Biochemist: The target is a PadR family transcriptional regulator from Micrococcales, possibly just one domain of it, and the binder is an antibody Fv.

Target: MVLGFLPLALRGIGSLRVHIDKDLVAASATPLVLGILADGDLHGYAILKRVGELSQGRMQWTDGMLYPLLHRLERNGWVCAEWGVSDAGRKRKHYALTASGREALVQRQAQWDVVADALRQVWNTLQAPGTAGAWA

Starting design: VH: QVQLQQSGAELVRAGSSVKMSCKASGYTFTDAYMNWVKQRPGQGLEWIGYIIPVNGDASYNEKFKGKTTLTVDRSSSTAYMQLRSLTSEDAAVYFCARRPFDYETEPGSYFDSWGQGTTLTVSS VL: DIQMTQTTSSLSASLGDRVTISCRASQDINKFLNWYQQKPDGTVKLLIYYADNLQSGVPSRFSGSGSGTDYSLTISNLEHEDIATYFCQQSDPFSRTFGGGTKLEIK

Modelled complex:
């Protein structure tokens, strides 16, 4: 049992690079892609670039991860797709968010807010004076 | 074998509404887009829009917004198109047409299967 | 909207002839161009997609070509079953417009 006992102060020290584990990438991939597409229709290469930009290079997605996800989103009806060309003249599939995809994004944002709030409460308890006895 | 079976010819008074159907078979109904196309006599084809059967989301050619409503019944693998406030300009043959999801490397933005068409006549 | 023009609305040819049907787009459509056949009974089928790919089950006497704004459908060795109207259709992403059609008759 790991109780999130990693000291938050150590997490903030220096120039430590945070790598995102596969489980967290998988859990966040859908709302991230839906959110990117809510800002405008994009081809797959542009989505990959946007993920890297938003994470300041800390999330490096591959084609092997992105395209199966986009496929599932199309089968779920959350995105629609058509072939086109990029500015470089290459054939690329273009993806657009559907109305149901926008609804799914809103629901995922709400779920992530619940998770994030719960985690922040636990982590704040780790730093608060007088809470050491609560962990024994 | 993919088949799209459309409902029979309609004769309807101007100002009223009509709803026509397209029953799909030979494939998983939720694994493709369903499109609708209008053909007036002596004129070309006009794309009306599509519906995504898994969730019923529809996208319309701007020209047909307000005129048309696309729906599906997943349990019967049937797509529907309703036209409202009919005028003589709506008298046409209407087709449903499937656009499959394209999982291959070949570009695929085409209608690979068509219904037989439903003729709509509008009377004054 | 992208305008698709088929300047020849009607065309007569003899059995065994080779005919070419032209289609022009108002802008570059990057080979996102399909050809459909509508038989006299009204039935419609796909012949060619992405300018030059032959759909499965379509006879090899049909072929497509073109790029940019200019495309064509060629039918070699015409047969009676080729009596039909032929439509081009652009499918640049999230848009679809059709040409006016070319009616082929065999004299």
């Amino acid at each position: 049992m790991v109780l999130g006992f990693l000291p938050l102060a150590l997490r903030g020290i220096g120039s430590l690079r945070v790598h995102i584990d596969k489980d967290l990438v998988a859990a966040s991939a859908t709302p991230l892609v839906l959110g990117i597409l809510a800002d405008g229709d994009l081809h797959g290469y542009a989505i990959l670039k946007r993920v890297g930009e938003l994470s300041q290079g800390r999330m490096q997605w591959t084609d092997g991860m992105l395209y199966p996800l986009l496929h599932r989103l199309e089968r779920n009806g959350w995105v629609c797709a058509e072939w086109g060309v990029s500015d470089a003249g290459r054939k690329r599939k273009h993806y657009a968010l559907t109305a149901s995809g926008r609804e799914a994004l809103v629901q995922r944002q709400a779920q992530w807010d619940v998770v994030a709030d719960a985690l922040r409460q636990v982590w704040n308890t780790l730093q608060a004076p007088g809470t050491a006895g609560a962990w024994a | 074998q993919v088949q799209l079976q459309q409902s029979g010819a309609e004769l309807v008074r101007a100002g009223s509404s009509v709803k026509m159907s397209c029953k799909a078979s030979g494939y998983t109904f939720t694994d493709a887009y369903m499109n609708w196309v209008k053909q007036r006599p002596g004129q070309g084809l006009e794309w009306i829009g599509y519906i995504i059967p898994v969730n019923g989301d529809a996208s319309y050619n701007e020209k047909f917004k307000g005129k048309t409503t696309l729906t599906v019944d997943r349990s019967s693998s049937t797509a529907y198109m309703q036209l409202r406030s009919l005028t003589s300009e709506d008298a046409a043959v209407y087709f449903c047409a499937r656009r499959p999801f394209d999982y291959e490397t070949e570009p695929g933005s085409y209608f690979d299967s068509w219904g037989q068409g439903t003729t709509l006549t509008v009377s004054s | 909207d992208i305008q698709m023009t088929q300047t020849t609305s009607s065309l007569s040819a003899s059995l065994g002839d080779r005919v070419t049907i032209s289609c022009r787009a108002s802008q570059d459509i990057n080979k996102f161009l399909n050809w459909y056949q509508q038989k006299p009974d009204g039935t419609v089928k796909l012949l060619i997609y992405y300018a030059d790919n032959l759909q499965s089950g379509v006879p090899s006497r049909f072929s497509g070509s073109g790029s940019g704004t200019d495309y064509s459908l060629t039918i070699s060795n015409l047969e009676h079953e080729d009596i039909a109207t032929y439509f081009c259709q652009q499918s640049d992403p999230f848009s679809r417009t059709f040409g006016g059609g070319t009616k082929l008759e065999i004299k």

Where does the antibody sit?

Structural biologist: Across a helix bearing Glu74 and Arg75, strands carrying Cys80 through Val85 and Lys91, and a patch around Thr98 and Ser100. All structures and outcomes here are computed predictions, not measurements. Antibody residues take H: or L: and are numbered sequentially along each chain; target residues have no prefix. Each round starts from the best design so far, the incumbent.

Biochemist: Is binding gained or reduced with H:Asp31→Glu + L:Ser91→His?

Structural biologist: Gained, in the prediction, so this becomes the incumbent. H:Glu31 rests against Arg75 without the aspartate's salt bridge. L:His91 only grazes Trp83, as the serine did, and now Glu82. Elsewhere, H:Ser109 meets Glu82, L:Phe32 meets Lys91 and L:Phe94 meets Ala81, while H:Arg99 loses its salt bridge to Glu82. Broader packing may outweigh the lost charge pairs, but neither change can be credited alone.

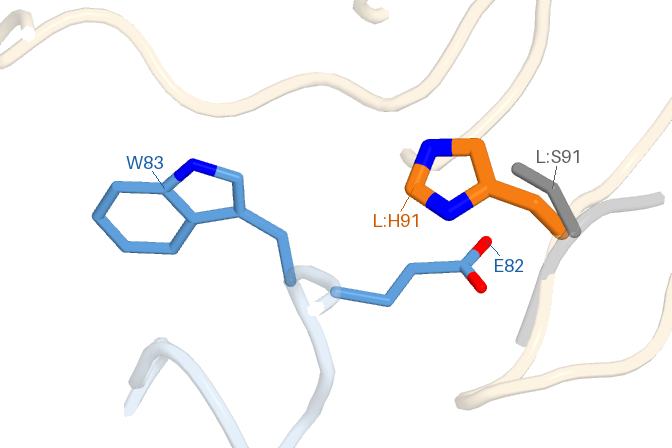
L:Ser91→His beside Glu82 and Trp83, with the old side chain gray, the new one orange and target residues blue. Here and below, any dashes link polar atoms that lie close in one sampled model; some don't hold up in repeat predictions, and the text doesn't count them.

Biochemist: What's the likely effect of H:Thr30→Gln + H:Asn55→Tyr?

Structural biologist: Likely a large loss in binding. H:Gln30 stays marginal near Arg75. H:Asn55 hydrogen-bonds to Ser100 and the Gly77 backbone, whereas tyrosine lies against Asn76, Trp78 and Ser100 without those bonds. The antibody shifts, perhaps to accommodate the ring, and distant contacts go, including L:Phe94's backbone bond to Glu82.

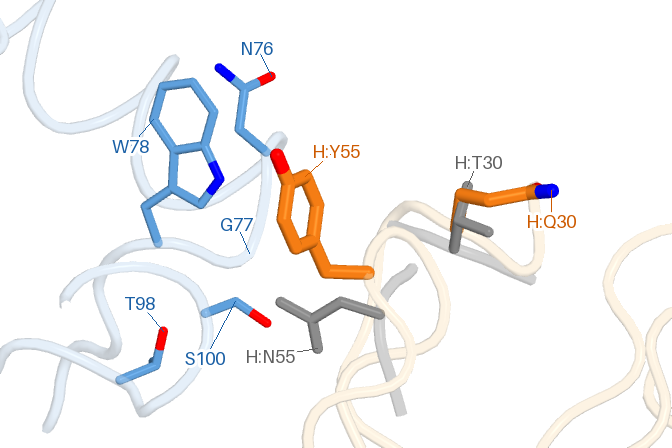
H:Asn55→Tyr and H:Thr30→Gln, with Asn76, Gly77, Trp78 and Ser100.

Biochemist: Does H:Phe101→Asp + H:Pro107→Tyr + L:Phe32→Ser leave binding unchanged?

Structural biologist: No, predicted binding drops sharply, and the antibody cannot be placed reliably. In the incumbent, H:Phe101 covers Glu74 and Arg75, H:Pro107 touches Trp83, and L:Phe32 spans Trp83 through Val85 and Lys91. Replacing both phenylalanines with small polar residues plausibly strips away packing, though the proline change could also matter.

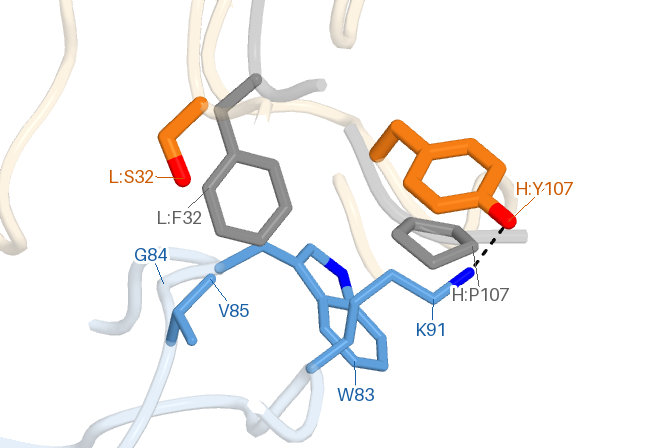
L:Phe32→Ser and H:Pro107→Tyr, with Trp83, Gly84, Val85 and Lys91.

Biochemist: Is binding gained or reduced with H:Thr105→Val + L:Tyr50→Phe?

Structural biologist: Neither; it's predicted to be about the same, and the incumbent stays. H:Val105 skims Trp83 just as threonine does. L:Phe50 keeps the ring against Lys91 but loses the hydroxyl's hydrogen bond, suggesting that bond contributes little.

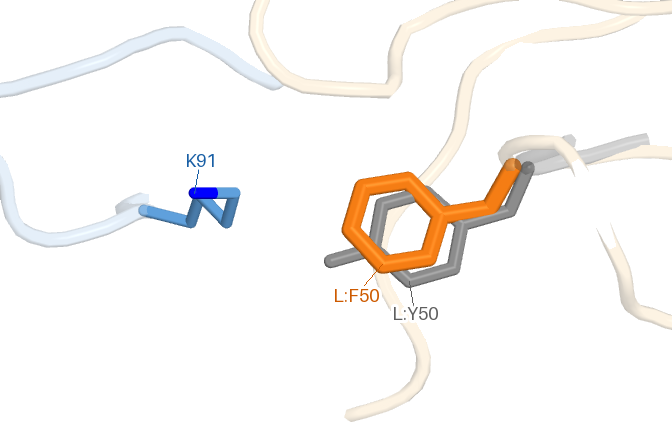
L:Tyr50→Phe beside Lys91.

Biochemist: What's the likely effect of H:Tyr103→Phe + H:Ser109→Leu?

Structural biologist: Likely a large loss, with no dependable model of the complex. H:Tyr103 lies against His71 in the incumbent, and H:Ser109 against Glu82. One change removes just a hydroxyl, while the other puts a bigger, nonpolar group beside a carboxylate. I suspect the leucine, but this round doesn't separate them.

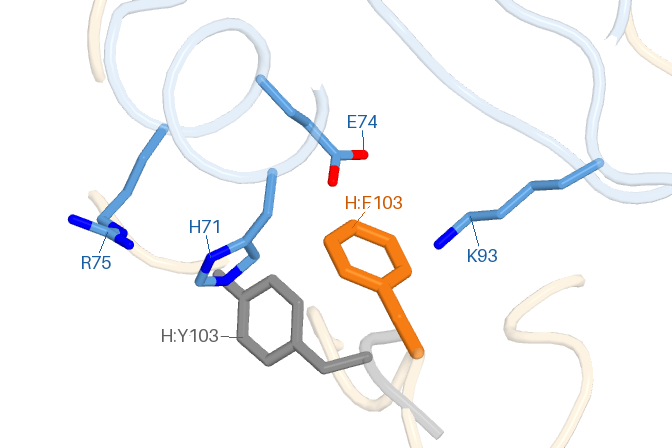
H:Tyr103→Phe laid onto the incumbent's pose, near His71, Glu74 and Arg75.

Biochemist: Does H:Ser109→Tyr leave binding unchanged?

Structural biologist: No, computed binding falls steeply, and this single change leaves the antibody's placement uncertain. Serine sits directly against Glu82, so the likely explanation is that a ring has too little room there.

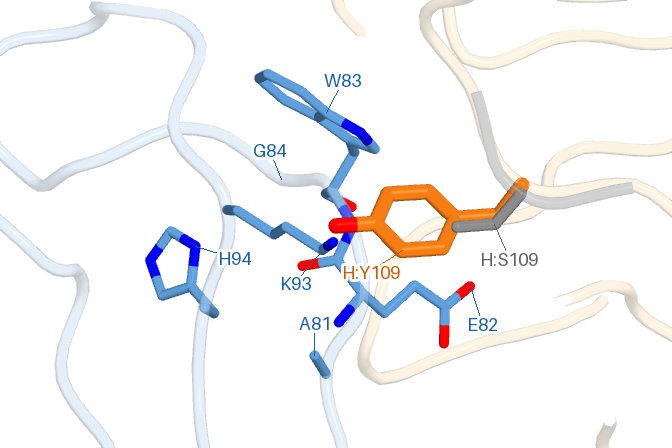
H:Ser109→Tyr overlaid on the incumbent's pose, near Glu82 and Trp83.

Biochemist: Is binding gained or reduced with H:Arg99→Tyr + H:Phe101→Leu + H:Ser109→Leu?

Structural biologist: Greatly reduced, by prediction, with no trustworthy arrangement to inspect. The changes remove the arginine that bonds to the Ala81 backbone and touches Glu82, the ring over Glu74 and Arg75, and the serine against Glu82. Any could be responsible, although H:Leu109 again accompanies a large loss.

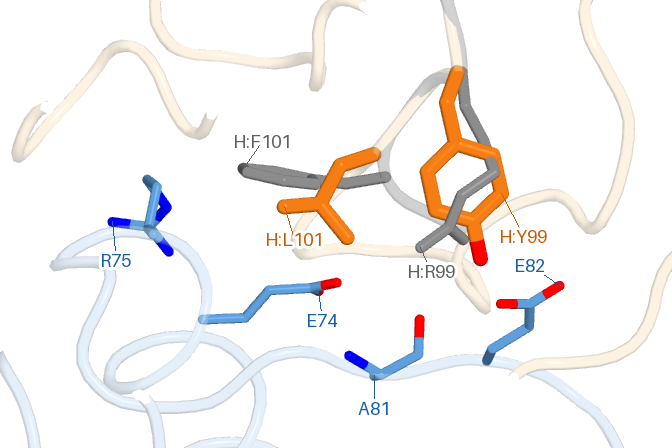
H:Phe101→Leu and H:Arg99→Tyr laid onto the incumbent's pose, with Glu74, Arg75, Ala81 and Glu82.

Biochemist: What's the likely effect of H:Tyr103→Trp?

Structural biologist: Likely no real change, so tyrosine stays. Tryptophan keeps the contact with His71, adds a hydrogen bond to it and reaches Lys93. There seems to be room for the larger ring, but the contacts don't explain why it brings no benefit.

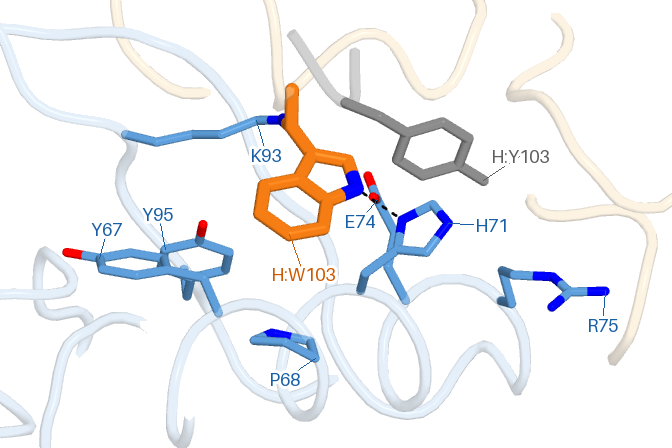
H:Tyr103→Trp among His71, Glu74, Arg75 and Lys93.

Biochemist: Does H:Asn55→Ser leave binding unchanged?

Structural biologist: No, predicted binding goes up, making this the incumbent. Serine gives up the hydrogen bonds to Gly77 and Ser100 and simply nestles against Gly77. Meanwhile H:Asp57 gains packing against Thr98, and H:Ser109 a hydrogen bond to Glu82. The shorter side chain may let the rest of the interface settle more closely.

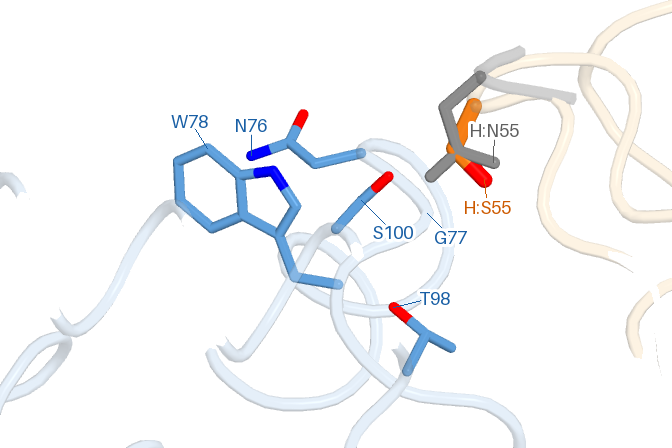
H:Asn55→Ser near Gly77, Thr98 and Ser100.

Biochemist: Is binding gained or reduced with H:Ser55→Thr + L:Tyr50→Ser + L:Asp92→Gly?

Structural biologist: Gained, in the model, and all three carry forward. H:Thr55 touches Ser100 as well as Gly77. L:Ser50 lets go of Lys91, and L:Gly92, like the aspartate, makes only glancing contact. H:Arg99 recovers its salt bridge to Glu82, and L:His91 leans on Trp83 while losing a hydrogen bond to Glu82; H:Asp57's packing against Thr98 also goes. Removing a negative charge near Glu82 may help, but no change is isolated.

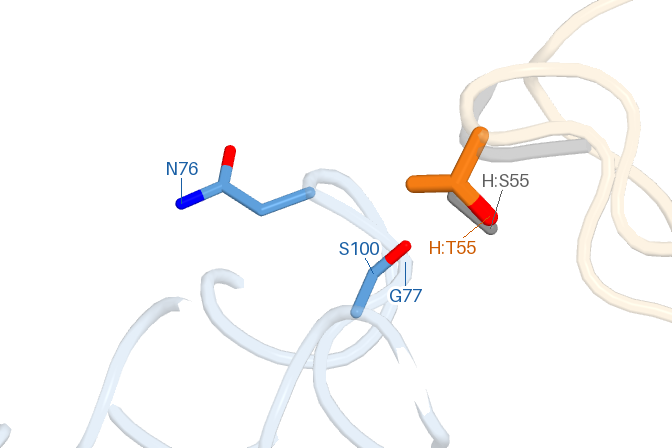
H:Ser55→Thr beside Asn76, Gly77 and Ser100.

Biochemist: What's the likely effect of H:Ile52→Tyr + L:His91→Asn?

Structural biologist: Likely a large loss in binding. H:Tyr52 trades isoleucine's contact with Thr98 for Glu74 and Gly77, bonding to the Glu74 backbone. L:Asn91 loses histidine's packing against Trp83 and its bond to that residue's backbone. H:Glu106's backbone bond to Trp83 and H:Phe101's contact with Arg75 disappear too. A looser hold on Trp83 is one plausible cause, extra bulk at H:Tyr52 another.

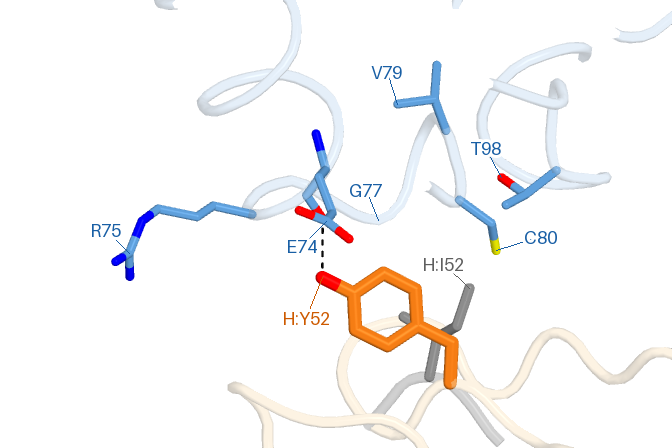
H:Ile52→Tyr near Glu74, Gly77 and Thr98.

Biochemist: Does H:Tyr33→Leu + H:Thr55→Val + L:Lys31→Glu leave binding unchanged?

Structural biologist: No, expected binding is far lower, and no convincing complex emerges. H:Tyr33 lies over Glu74 and Cys80 and hydrogen-bonds to Glu74 and the Ala81 backbone, bonds a leucine side chain cannot make. H:Val55 removes a hydroxyl near Gly77 and Ser100, and L:Glu31 reverses a charge at the fringe near Lys91. Losing the tyrosine is my leading suspect.

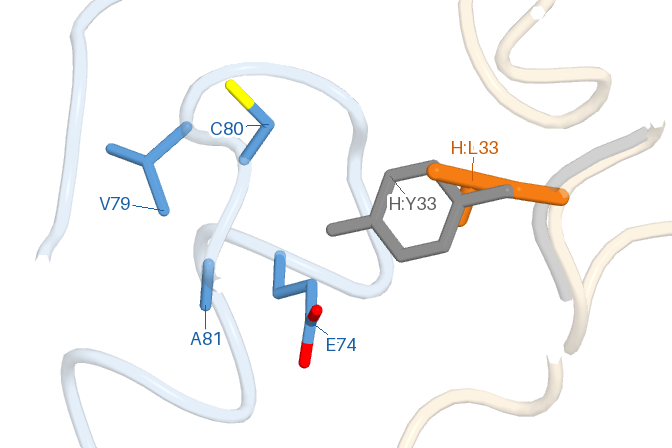
H:Tyr33→Leu overlaid on the incumbent's pose, with Glu74, Cys80 and Ala81.

Biochemist: Is binding gained or reduced with H:Arg99→Tyr + H:Glu106→Leu + L:Asn30→Lys?

Structural biologist: Heavily reduced, as modelled, with the placement too uncertain to read new contacts. Tyrosine cannot replace H:Arg99's salt bridge to Glu82. H:Glu106 bonds to Trp83 through its backbone, so that change is harder to judge. L:Asn30 touches Val85 and Lys91 and bonds to the Gly89 backbone; lysine there might repel Lys91.

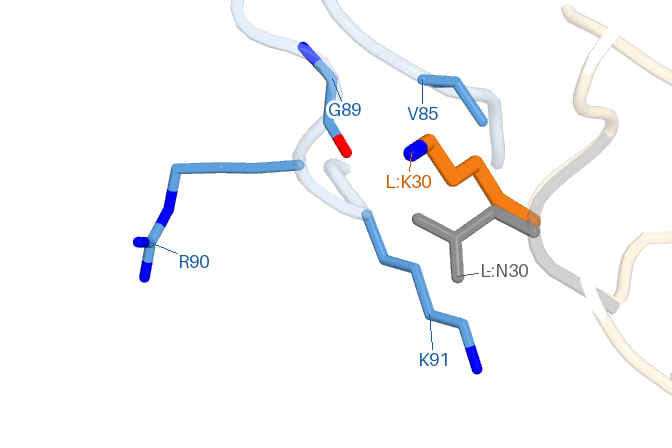
L:Asn30→Lys laid onto the incumbent's pose, near Val85, Gly89, Arg90 and Lys91.

Biochemist: What's the likely effect of H:Tyr33→Arg?

Structural biologist: Likely a large loss. Arginine keeps the bond to the Ala81 backbone and forms a salt bridge with Glu82, but abandons Glu74 and Cys80. H:Arg99 and H:Ser109 lose their packing against Glu82, and L:Phe32 against Val85. An added charge pair apparently cannot replace the tyrosine's fit.

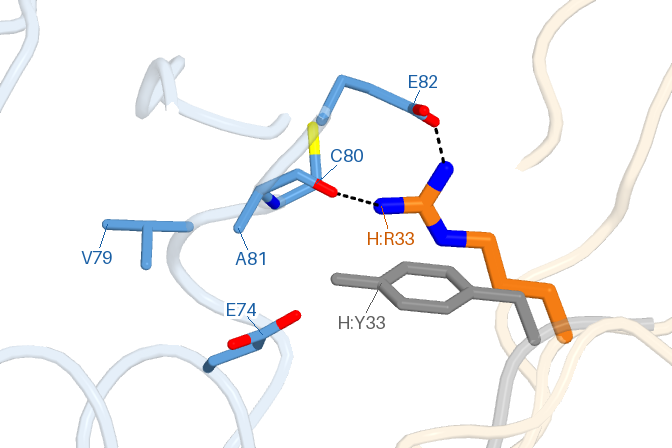
H:Tyr33→Arg with Glu74, Cys80, Ala81 and Glu82.

Biochemist: Does H:Gly108→Tyr + L:Phe94→His leave binding unchanged?

Structural biologist: No, predicted binding falls a long way, without a reliable bound structure. L:Phe94 covers Cys80 through Glu82 and His94 through Ala96, a surface that smaller, more polar histidine may fill poorly. H:Gly108 only brushes Trp83, but tyrosine could crowd or reshape its loop. Either might account for the result.

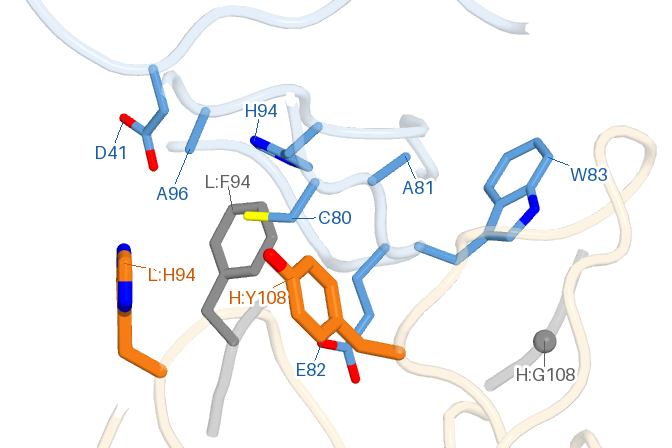
L:Phe94→His and H:Gly108→Tyr overlaid on the incumbent's pose, with Cys80, Glu82, Trp83 and Ala96.

Biochemist: Is binding gained or reduced with H:Tyr33→Ile + H:Val54→Pro?

Structural biologist: Reduced, according to the prediction. H:Ile33 has no consistent contact with the target, forfeiting Glu74, Cys80 and Ala81, while H:Pro54 touches Asn76 as valine does. H:Tyr50 and H:Ile52 pick up contact with Cys80, perhaps partly compensating for the missing ring.

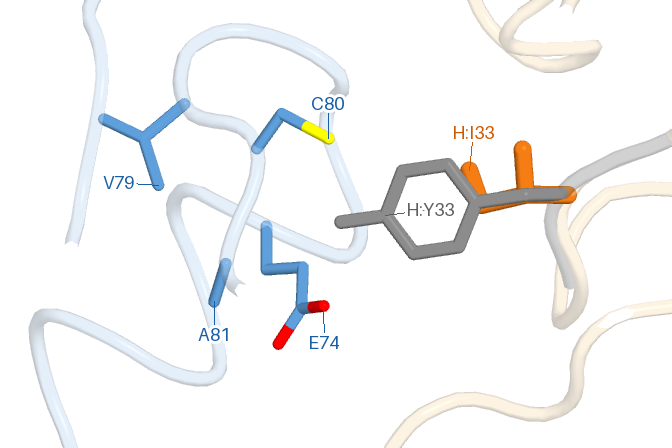
H:Tyr33→Ile near Glu74, Cys80 and Ala81.

Biochemist: What's the likely effect of H:Asp57→Asn + L:Phe32→Val?

Structural biologist: Likely a large loss, with the docking left unresolved. H:Asp57 hydrogen-bonds to Thr98 and to Ser100's side chain and backbone, and neutral asparagine may accept those bonds less well. Valine probably cannot match L:Phe32's reach from Trp83 to Lys91. Their shares of the loss are unknown.

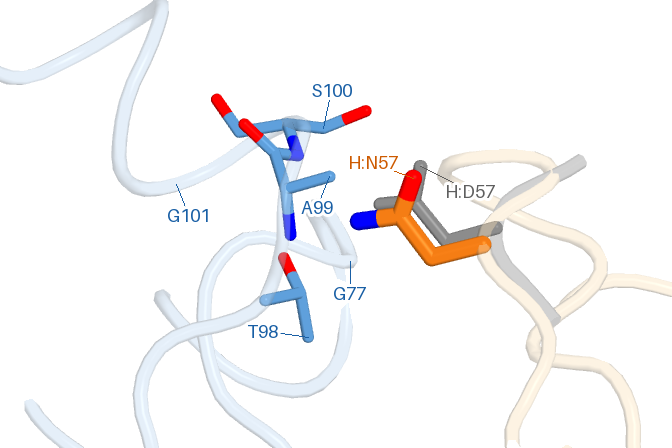
H:Asp57→Asn laid onto the incumbent's pose, beside Thr98, Ala99 and Ser100.

Biochemist: Which design comes out best overall?

Structural biologist: The one carrying H:Asp31→Glu + H:Asn55→Thr + L:Tyr50→Ser + L:Ser91→His + L:Asp92→Gly. Its predicted binding is far better than the starting design's, and its interface is modelled with confidence.

Final design: VH: QVQLQQSGAELVRAGSSVKMSCKASGYTFTEAYMNWVKQRPGQGLEWIGYIIPVTGDASYNEKFKGKTTLTVDRSSSTAYMQLRSLTSEDAAVYFCARRPFDYETEPGSYFDSWGQGTTLTVSS VL: DIQMTQTTSSLSASLGDRVTISCRASQDINKFLNWYQQKPDGTVKLLIYSADNLQSGVPSRFSGSGSGTDYSLTISNLEHEDIATYFCQQHGPFSRTFGGGTKLEIK

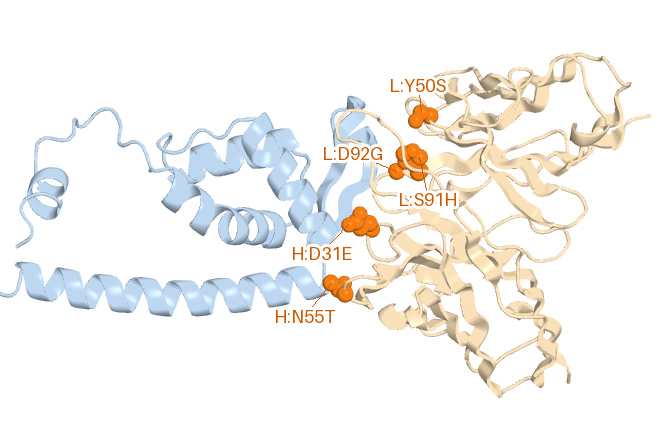
The whole final complex, target pale blue and binder pale orange, with side chains that differ from the start as orange spheres.

Biochemist: So what does this target want from a binder?

Structural biologist: The predictions favor polar partners around Glu82, flanked by ring packing. H:Arg99 and L:Arg96 supply salt bridges, and the small H:Ser109 a hydrogen bond. L:Phe94 and L:Phe32 cover the strands, L:His91 and H:Pro107 meet Trp83, and H:Phe101 covers Glu74 and Arg75. H:Tyr33 links helix and strand with its ring and hydroxyl, and every design replacing it fares worse. Near Gly77 and Ser100, the preference is for a small polar residue, H:Ser55 or H:Thr55, beside the hydrogen-bond acceptor H:Asp57.

The clearest things to avoid are tyrosine in place of H:Ser109 and arginine in place of H:Tyr33. Combined changes also argue, less directly, against bulk at H:Thr55, shrinking the interface phenylalanines or removing H:Arg99. There appears to be more freedom at H:Tyr103 and L:Ser50. Overall, the predictions favor preserving the fit across Glu74 and Cys80 through Trp83 over adding a hydrogen bond or salt bridge at its expense.